# Changing a minibinder against Helicobacter nicotinate phosphoribosyltransferase

Target, nicotinate phosphoribosyltransferase from Helicobacter (possibly a single domain): MKYYSYEEFLQDLKDLYNKIDNEIGKPDAIIAISRGGLTMAHLLSLRWDLREVYTLNAISYQGDKQGDLIIKNIPSIPEEFDKVLIVDEIVDSGKSLIKIVDMLKSLNPCINFYTSAIFQKSTAIFQADFFLKEPMDWIDFFWEKDMFE

Starting minibinder: DEEFEKYVEEKLEKYPDYRVLALILQMIDKEGGIQYFVILLNDDNNAAILDFDTEEQLKKFALKAGLTEEEFEEKLEKGREAFEERLANQ

Predicted starting complex, target first:
Amino acid sequence: MKYYSYEEFLQDLKDLYNKIDNEIGKPDAIIAISRGGLTMAHLLSLRWDLREVYTLNAISYQGDKQGDLIIKNIPSIPEEFDKVLIVDEIVDSGKSLIKIVDMLKSLNPCINFYTSAIFQKSTAIFQADFFLKEPMDWIDFFWEKDMFE
Amino acid sequence: DEEFEKYVEEKLEKYPDYRVLALILQMIDKEGGIQYFVILLNDDNNAAILDFDTEEQLKKFALKAGLTEEEFEEKLEKGREAFEERLANQ
Repeated sequence: MKYYSYEEFLQDLKDLYNKIDNEIGKPDAIIAISRGGLTMAHLLSLRWDLREVYTLNAISYQGDKQGDLIIKNIPSIPEEFDKVLIVDEIVDSGKSLIKIVDMLKSLNPCINFYTSAIFQKSTAIFQADFFLKEPMDWIDFFWEKDMFE
Repeated sequence: DEEFEKYVEEKLEKYPDYRVLALILQMIDKEGGIQYFVILLNDDNNAAILDFDTEEQLKKFALKAGLTEEEFEEKLEKGREAFEERLANQ
């Protein structure tokens, strides 16, 4: 288990920002996948001076035989938007992220959705469009640990 | 069969004011197995995404959930196109 400090996170986020900005420029909106994407989306939105910041909540219920994925508060995105960035902290299996992307594309067929994460498992069935590195075994994000001190 | 029909009825009762938004294909693993999904959406901007193992199961659910056969085939074709595009870009 490894503590992932704010300082390390901030440098990584700057690197991710540069990677995204160099490839596609400033997106028209950010959608944060709650909760893991919230801190990233906040800071990225400030760096781009972007006010169109949205969230959605994805919940997987463990008790169902088929494992329904529930998405709450799907944002209404202006139809004229061209590029929308989806932000999460890690892509582990990629199974939920790909469902969320396909749902958003079905609702917004003329919008280009891009996905981003700091950590991307190479074994995932879906790779984010932008990512930095393979996750350690267990990551203690500072926001998960520092509130409990 | 009868067990699957009960499953379908249970899901329709669980999500009573939802409509079929889209039909989705996804690889189960890197070996090429395919799983099918229905995206259900309600008027409160909430979605439920349900898994099916076969296209036959997918069709039975989708028709029972309110699609015509023509709507099913159209949504399935769009799902296949999206899936093929994703594979080409991975």

All structures here were computer models, and the binding effects were predicted from them, not measured.

## Design 1: Q35->E

Q35, on the binder's second strand, had no lasting contact with the target. Compared with the template (the best design so far, here the starting sequence), Q35->E produced equivalent predicted binding. The glutamate found no partner either, which probably explains why the added charge made little difference. The change was not kept.

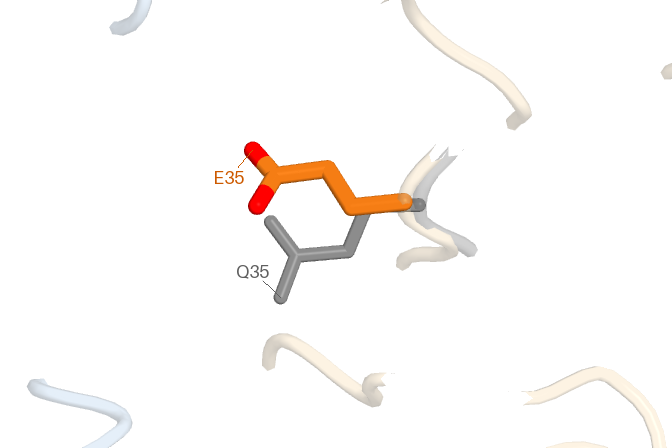
Q35->E, with the old side chain gray and the new one orange; target residues, blue in these close-ups, are too distant to appear here. In every panel, a dashed line is a polar contact in that particular model; the discussion ignores those that don't recur across predictions.

## Design 2: K11->Q, I39->R, D51->R, R86->Q

Binder K11 formed salt bridges with target D64 and D68, I39 lay against M103, and D51 brushed Q66 and G67. Binder R86 rested on target I98 and F126 and paired with D102. The prediction for this set versus the template: far weaker.

The new arginines made hydrogen bonds, R39 to target S106 and R51 to Q66 and D68. However, Q11 and Q86 gave up their salt bridges, and binder K14 and Y15 lost hold of D68. Those losses plausibly outweighed the gains, though no single change could be blamed.

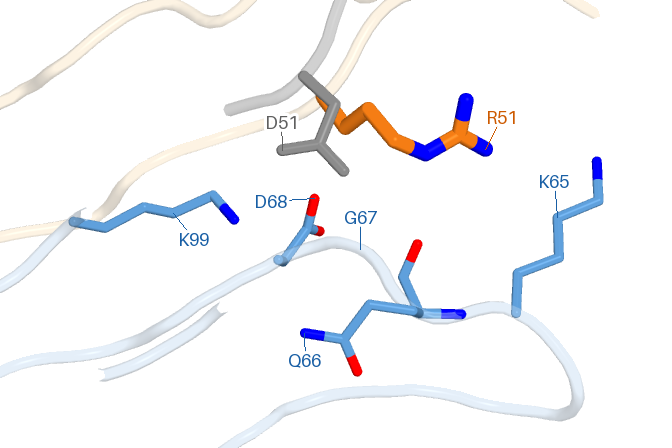
D51->R with target K65, Q66, G67, D68 and K99.

## Design 3: L21->K

L21, on the binder's first strand, sat against S106 and L107 of a target helix. The predicted affinity conferred by L21->K trailed that of the template. Lysine still reached L107 but not S106. A branched hydrocarbon probably covered this spot better than a flexible chain with a charged tip.

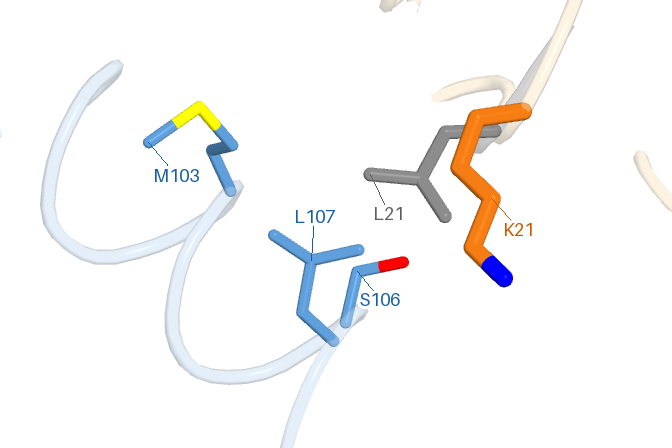
L21->K with target M103, S106 and L107.

## Design 4: I49->R

I49, on the binder's third strand, made a backbone hydrogen bond with target L69, while its side chain nestled against L69 and K99. Set against the template, the I49->R variant was predicted to be a far weaker binder.

The model could not place this binder reliably, so its contacts were unknown. Most likely, a long, positive side chain suited neither the greasy surroundings nor the nearby target K99.

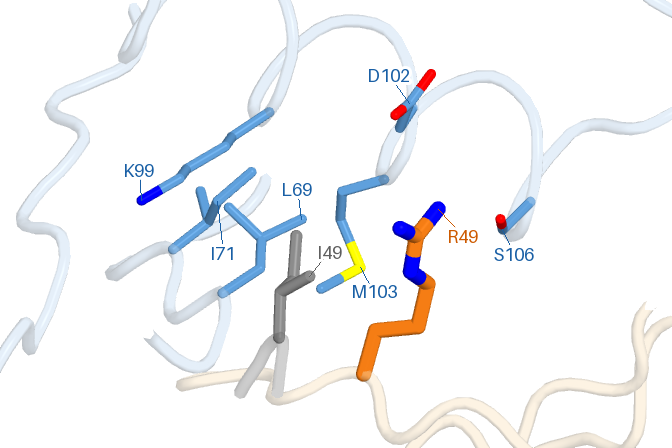
I49->R with target L69, I71, K99 and M103.

## Design 5: L41->T

L41, on the binder's second strand, only grazed target I74 and L107. Carrying L41->T, the binder was expected to bind like the template. The smaller threonine fell out of contact, suggesting that leucine had contributed little. The template stayed as it was.

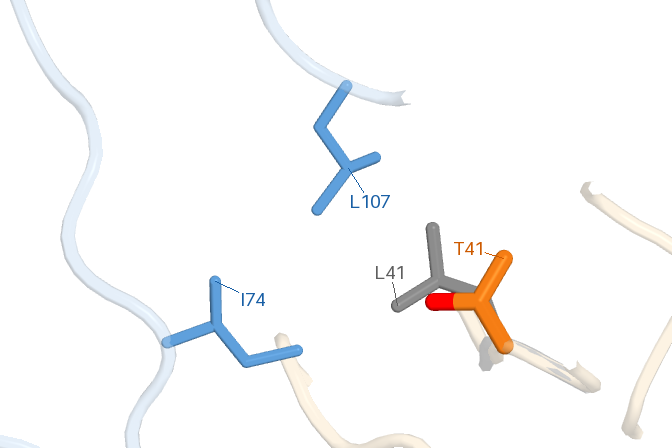
L41->T with target I74 and L107.

## Design 6: K11->R

K11, on the binder's first helix, paired with D64 and D68 in a target loop. K11->R produced modelled binding equivalent to the template's, and was not kept.

Arginine preserved both salt bridges and also leaned on D68, so either positive residue seemed to serve. Elsewhere, binder Q26 slipped off target I125 and binder R86 off F126, with no evident net cost.

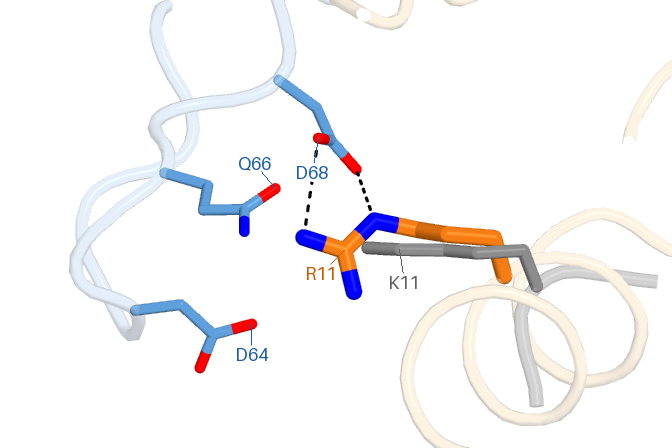
K11->R with target D64, Q66 and D68.

## Design 7: L41->R

Binder L41 lay just within reach of target I74 and L107. L41->R versus the template came out weaker in the prediction.

Arginine settled against L107, and binder Q26 gained a hydrogen bond to target D102. But binder L21, Q26 and R86 lost their contacts with target S106, I125 and I98, respectively. Since threonine had been tolerated, the trouble was probably added bulk or charge disturbing the fit, more than the missing leucine.

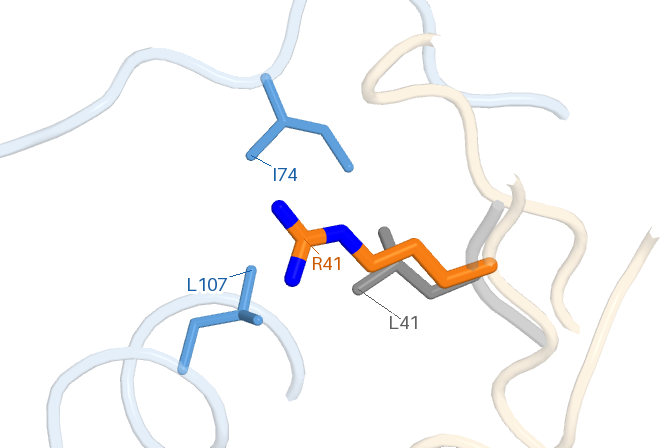
L41->R with target I74 and L107.

## Design 8: K11->N, K30->W, I49->M, R86->L

Binder K11 paired with target D64 and D68, and K30 hydrogen-bonded to the S122 backbone. Binder I49 met target L69 and K99, and R86 met I98, F126 and D102. The computed affinity of this combination fell far short of the template's.

M49 kept the backbone bond and reached farther, to target I71 and M103. Meanwhile N11 hardly met D68, W30 only skimmed T123 to I125, and L86 retained just I98. As in design 2, losing the salt bridges from binder positions 11 and 86 was a plausible cause. Methionine's own effect remained unknown.

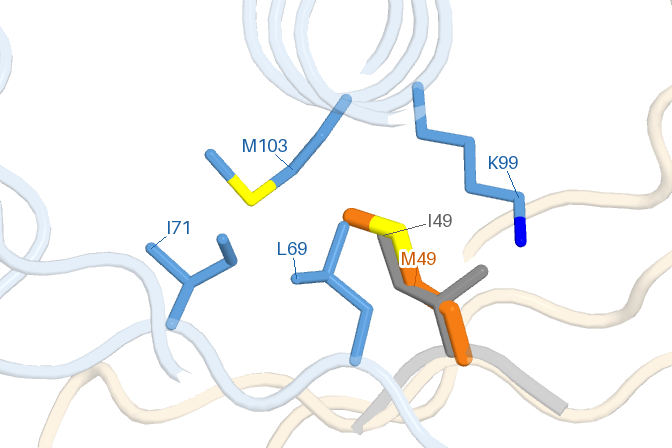
I49->M with target L69, I71, K99 and M103.

## Design 9: K30->R

K30, in a binder loop, donated a hydrogen bond to the backbone of target S122. Set against the template, the K30->R variant was an equivalent binder in the model. Arginine made the same bond, apparently replacing one long donor with another. Lysine stayed.

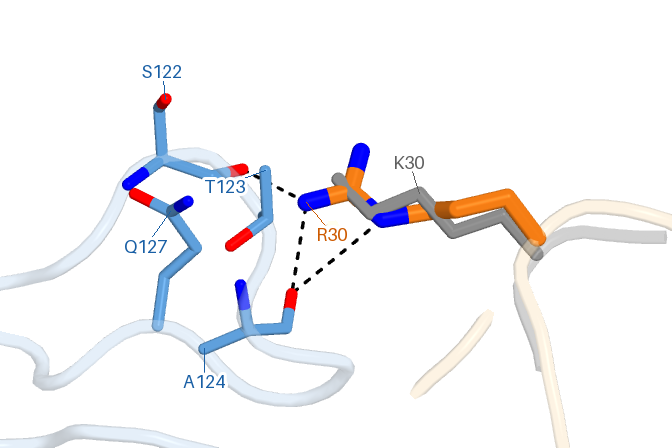
K30->R with target S122, T123, A124 and Q127.

## Design 10: Q26->M

Q26, on the binder's first strand, hydrogen-bonded to the backbone of target K95 and touched I98 and I125. Carrying Q26->M, the binder was predicted to bind better than the template.

Methionine gave up the hydrogen bond but lay against K95, I98, K99 and I125. Isoleucines and the hydrocarbon stems of lysines make a largely nonpolar surface, which probably favored a flexible hydrophobic residue over an amide. This design became the template.

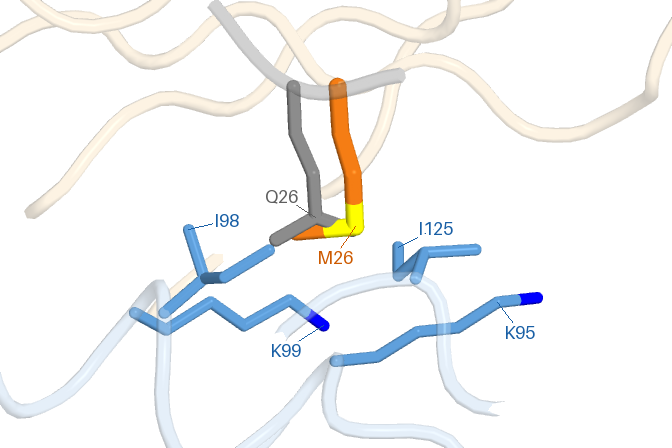
Q26->M with target K95, I98, K99 and I125.

## Design 11: I28->K, Q35->E, N46->E, E56->D

Binder I28 (loop), Q35 (second strand) and E56 (second helix) had no persistent target contacts. N46, on the third strand, touched target K72 and hydrogen-bonded to the N73 backbone. Together, these changes produced tighter predicted binding than the template, and all were carried forward.

E35 now formed a salt bridge with target K95, which also hydrogen-bonded to the backbone of binder K28. Binder K30 recovered its bond to target S122. E46 stayed against K72 without the N73 bond, and D56 touched nothing. The grip on K95 was an attractive explanation, but Q35->E alone had done little in design 1, so any benefit probably depended on M26 or the accompanying changes.

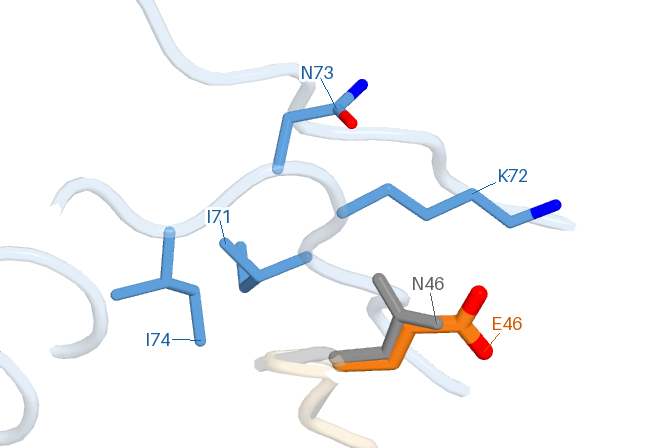
N46->E with target I71, K72, N73 and I74.

## Design 12: A22->S, E46->Q, A48->M, D53->H

Binder A22 brushed target S106, E46 rested on K72, A48 grazed L69 and I70, and D53 was out of contact. The modelled result versus the template: weaker.

S22 hydrogen-bonded to target D102, Q46 only skimmed I71 to I74, and H53 made no contact. M48 pressed against target I70, while binder Y15 lost I70 and its hydrogen bond to D68, and K14 lost its salt bridge. Methionine may have crowded out the tyrosine, although the other changes could have contributed.

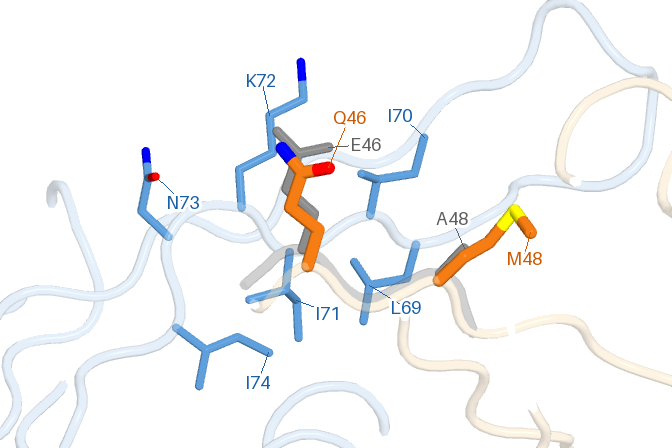
E46->Q and A48->M with target residues L69 to I74.

## Design 13: E3->D, K11->R, A22->L, I24->L

Binder E3 was clear of the target, K11 paired with target D68, A22 brushed S106, and I24 lay against K99 and D102. The predicted affinity of this set matched the template's, so it was dropped.

R11 paired with both D64 and D68, L22 met D102, L24 added I98, and binder I49 picked up target I71. D3 remained out of contact. The contacts did not explain why these additions brought no gain.

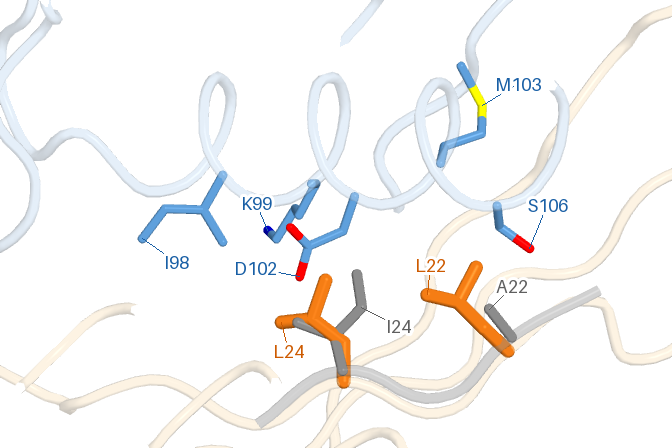
I24->L and A22->L with target I98, K99, D102, M103 and S106.

## Design 14: N45->R

N45, on the binder's third strand, made a backbone hydrogen bond with target I74. Next to the template, the N45->R variant was computed to be an equivalent binder, and was not kept.

Arginine retained the pairing, extended it to N73, leaned on I74, and hydrogen-bonded to the I74 and P75 backbone. Such bonds at an interface edge compete with water, which may be why they added little.

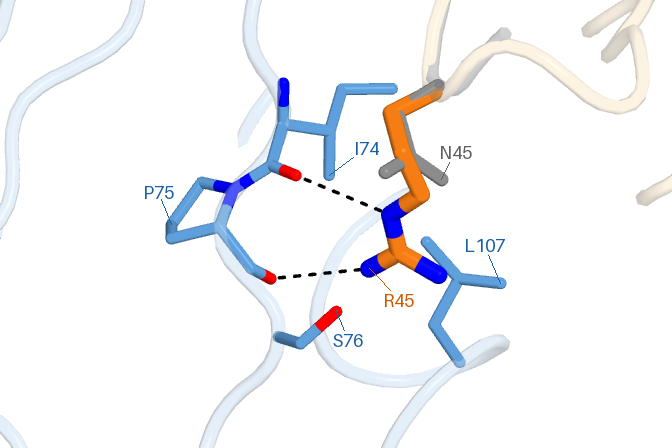
N45->R with target I74, P75, S76 and L107.

## Design 15: M26->R, E35->K, I39->L, L41->M

Binder M26 covered target K95, I98, K99 and I125, while E35 paired with K95. Binder I39 lay on target M103, and L41 grazed I74 and L107. Carrying these changes, the binder was expected to bind far worse than the template.

R26 kept only I98 from that patch and paired with D102. K35 lost contact, and binder K28 lost its bond to target K95. L39 still met M103, M41 met L107, and binder D51 gained a salt bridge to target K99. Putting positive charges near K95 while uncovering its nonpolar surroundings was the likeliest problem, though neither change was tested alone.

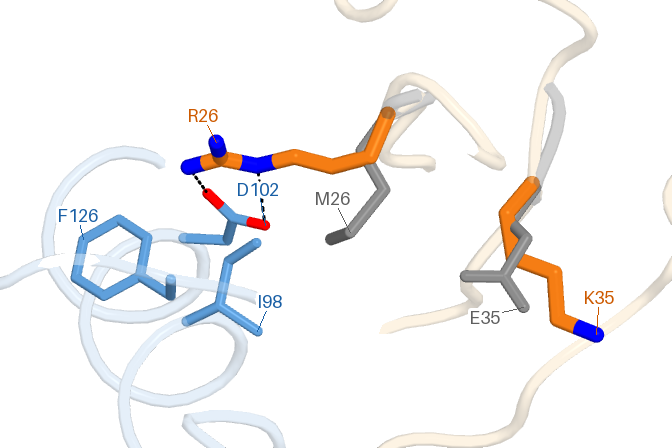
M26->R and E35->K with target I98, D102 and F126, the old binder overlaid on the new pose.

## Design 16: A48->L

A48, on the binder's third strand, lightly touched target L69 and I70. Compared with the template, A48->L produced looser predicted binding.

Leucine leaned on target D68, and binder A47 reached M103. However, binder Y15 lost target I70, and the backbone pairing of binder N45 with target I74 gave way to a different hydrogen bond. Y15 had also lost I70 alongside M48, suggesting that a small residue at 48 left room for the tyrosine.

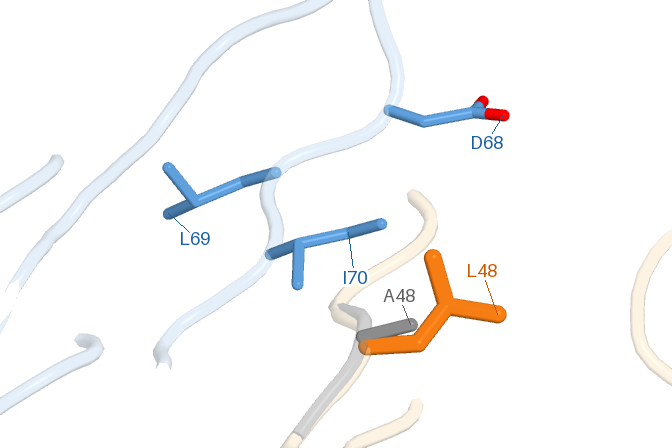
A48->L with target D68, L69 and I70.

## Design 17: E3->K, E35->R, F37->M, I39->L

Binder E3 had no target partner and E35 paired with target K95, while F37 and I39 lay against K99 and M103, respectively. The prediction versus the template: weaker.

M37 and L39 kept those partners, and K3 touched nothing. R35 merely brushed target Q66, and both the salt bridge and binder K28's bond to K95 disappeared, as in design 15. Charge reversal at 35 was again a suspect, but both designs also carried I39->L, so the cause stayed uncertain.

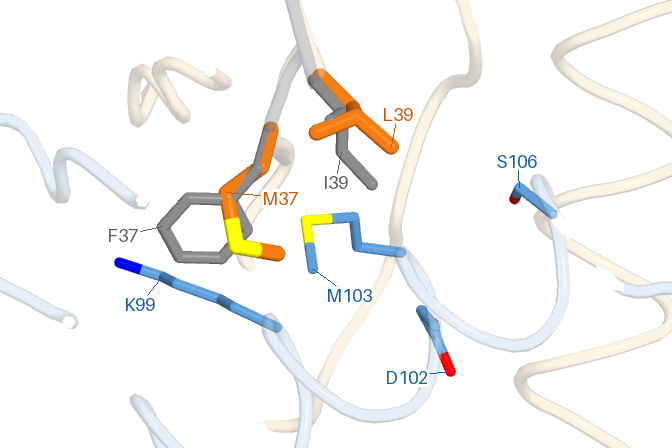
I39->L and F37->M with target K99, D102, M103 and S106.

## Design 18: D53->E

D53, in a binder loop, made no lasting contact with the target. The computed affinity conferred by D53->E equalled the template's. The longer glutamate kept the charge and still engaged nothing, so it presumably left the interface much as it was. It was not kept.

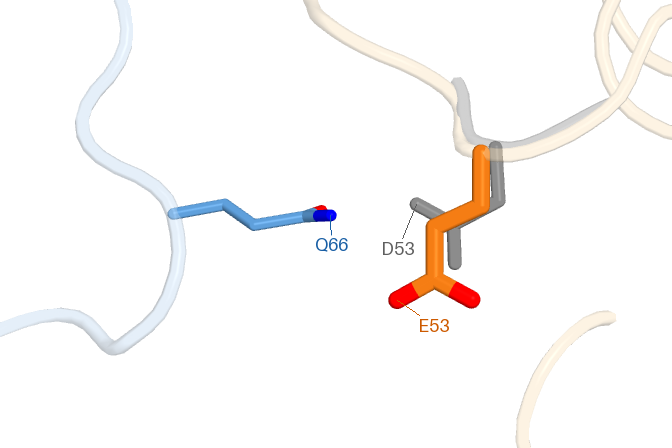
D53->E with target Q66.

## The resulting binder

The best overall was design 11, carrying Q26->M, I28->K, Q35->E, N46->E and E56->D. It had a confidently modelled interface and was predicted to bind far better than the start.

Final sequence: DEEFEKYVEEKLEKYPDYRVLALILMMKDKEGGIEYFVILLNDDNEAAILDFDTEDQLKKFALKAGLTEEEFEEKLEKGREAFEERLANQ

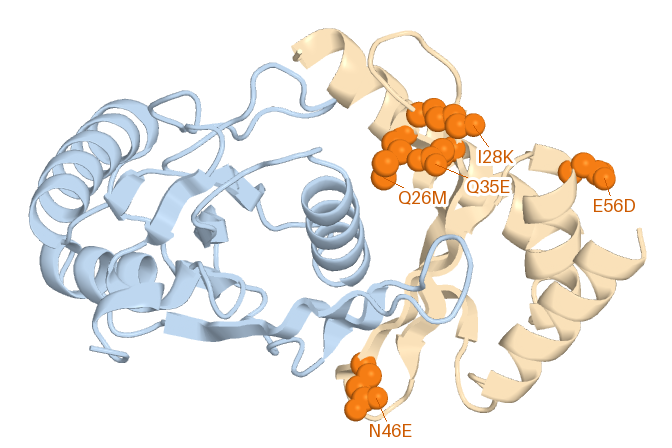
The final complex, with the target pale blue, the binder pale orange, and side chains that differ from the start as orange spheres.

## What this target wants

The predictions favored a binder whose third strand paired its backbone, at N45, A47 and I49, with target I74, I71 and L69. Beside it, hydrophobic binder residues L21, I24, M26, F37, I39 and I49 covered the target helix from K95 to L107. Methionine at 26 was the only change to help on its own.

Around that core, the models favored complementary charges: lysine or arginine at binder 11, supported by K14 and Y15, facing target D68; R86 facing D102; and E35 facing K95. Evidence for needing these charges came only from combined changes. Lysine and arginine served equally as donors from binder 30 to target S122.

The predictions argued against positive side chains at binder 21, 41 and especially 49, against enlarging A48, and more tentatively against positive charge at 26 or 35. Extra contacts alone did not reliably improve predicted binding, particularly when existing ones were displaced.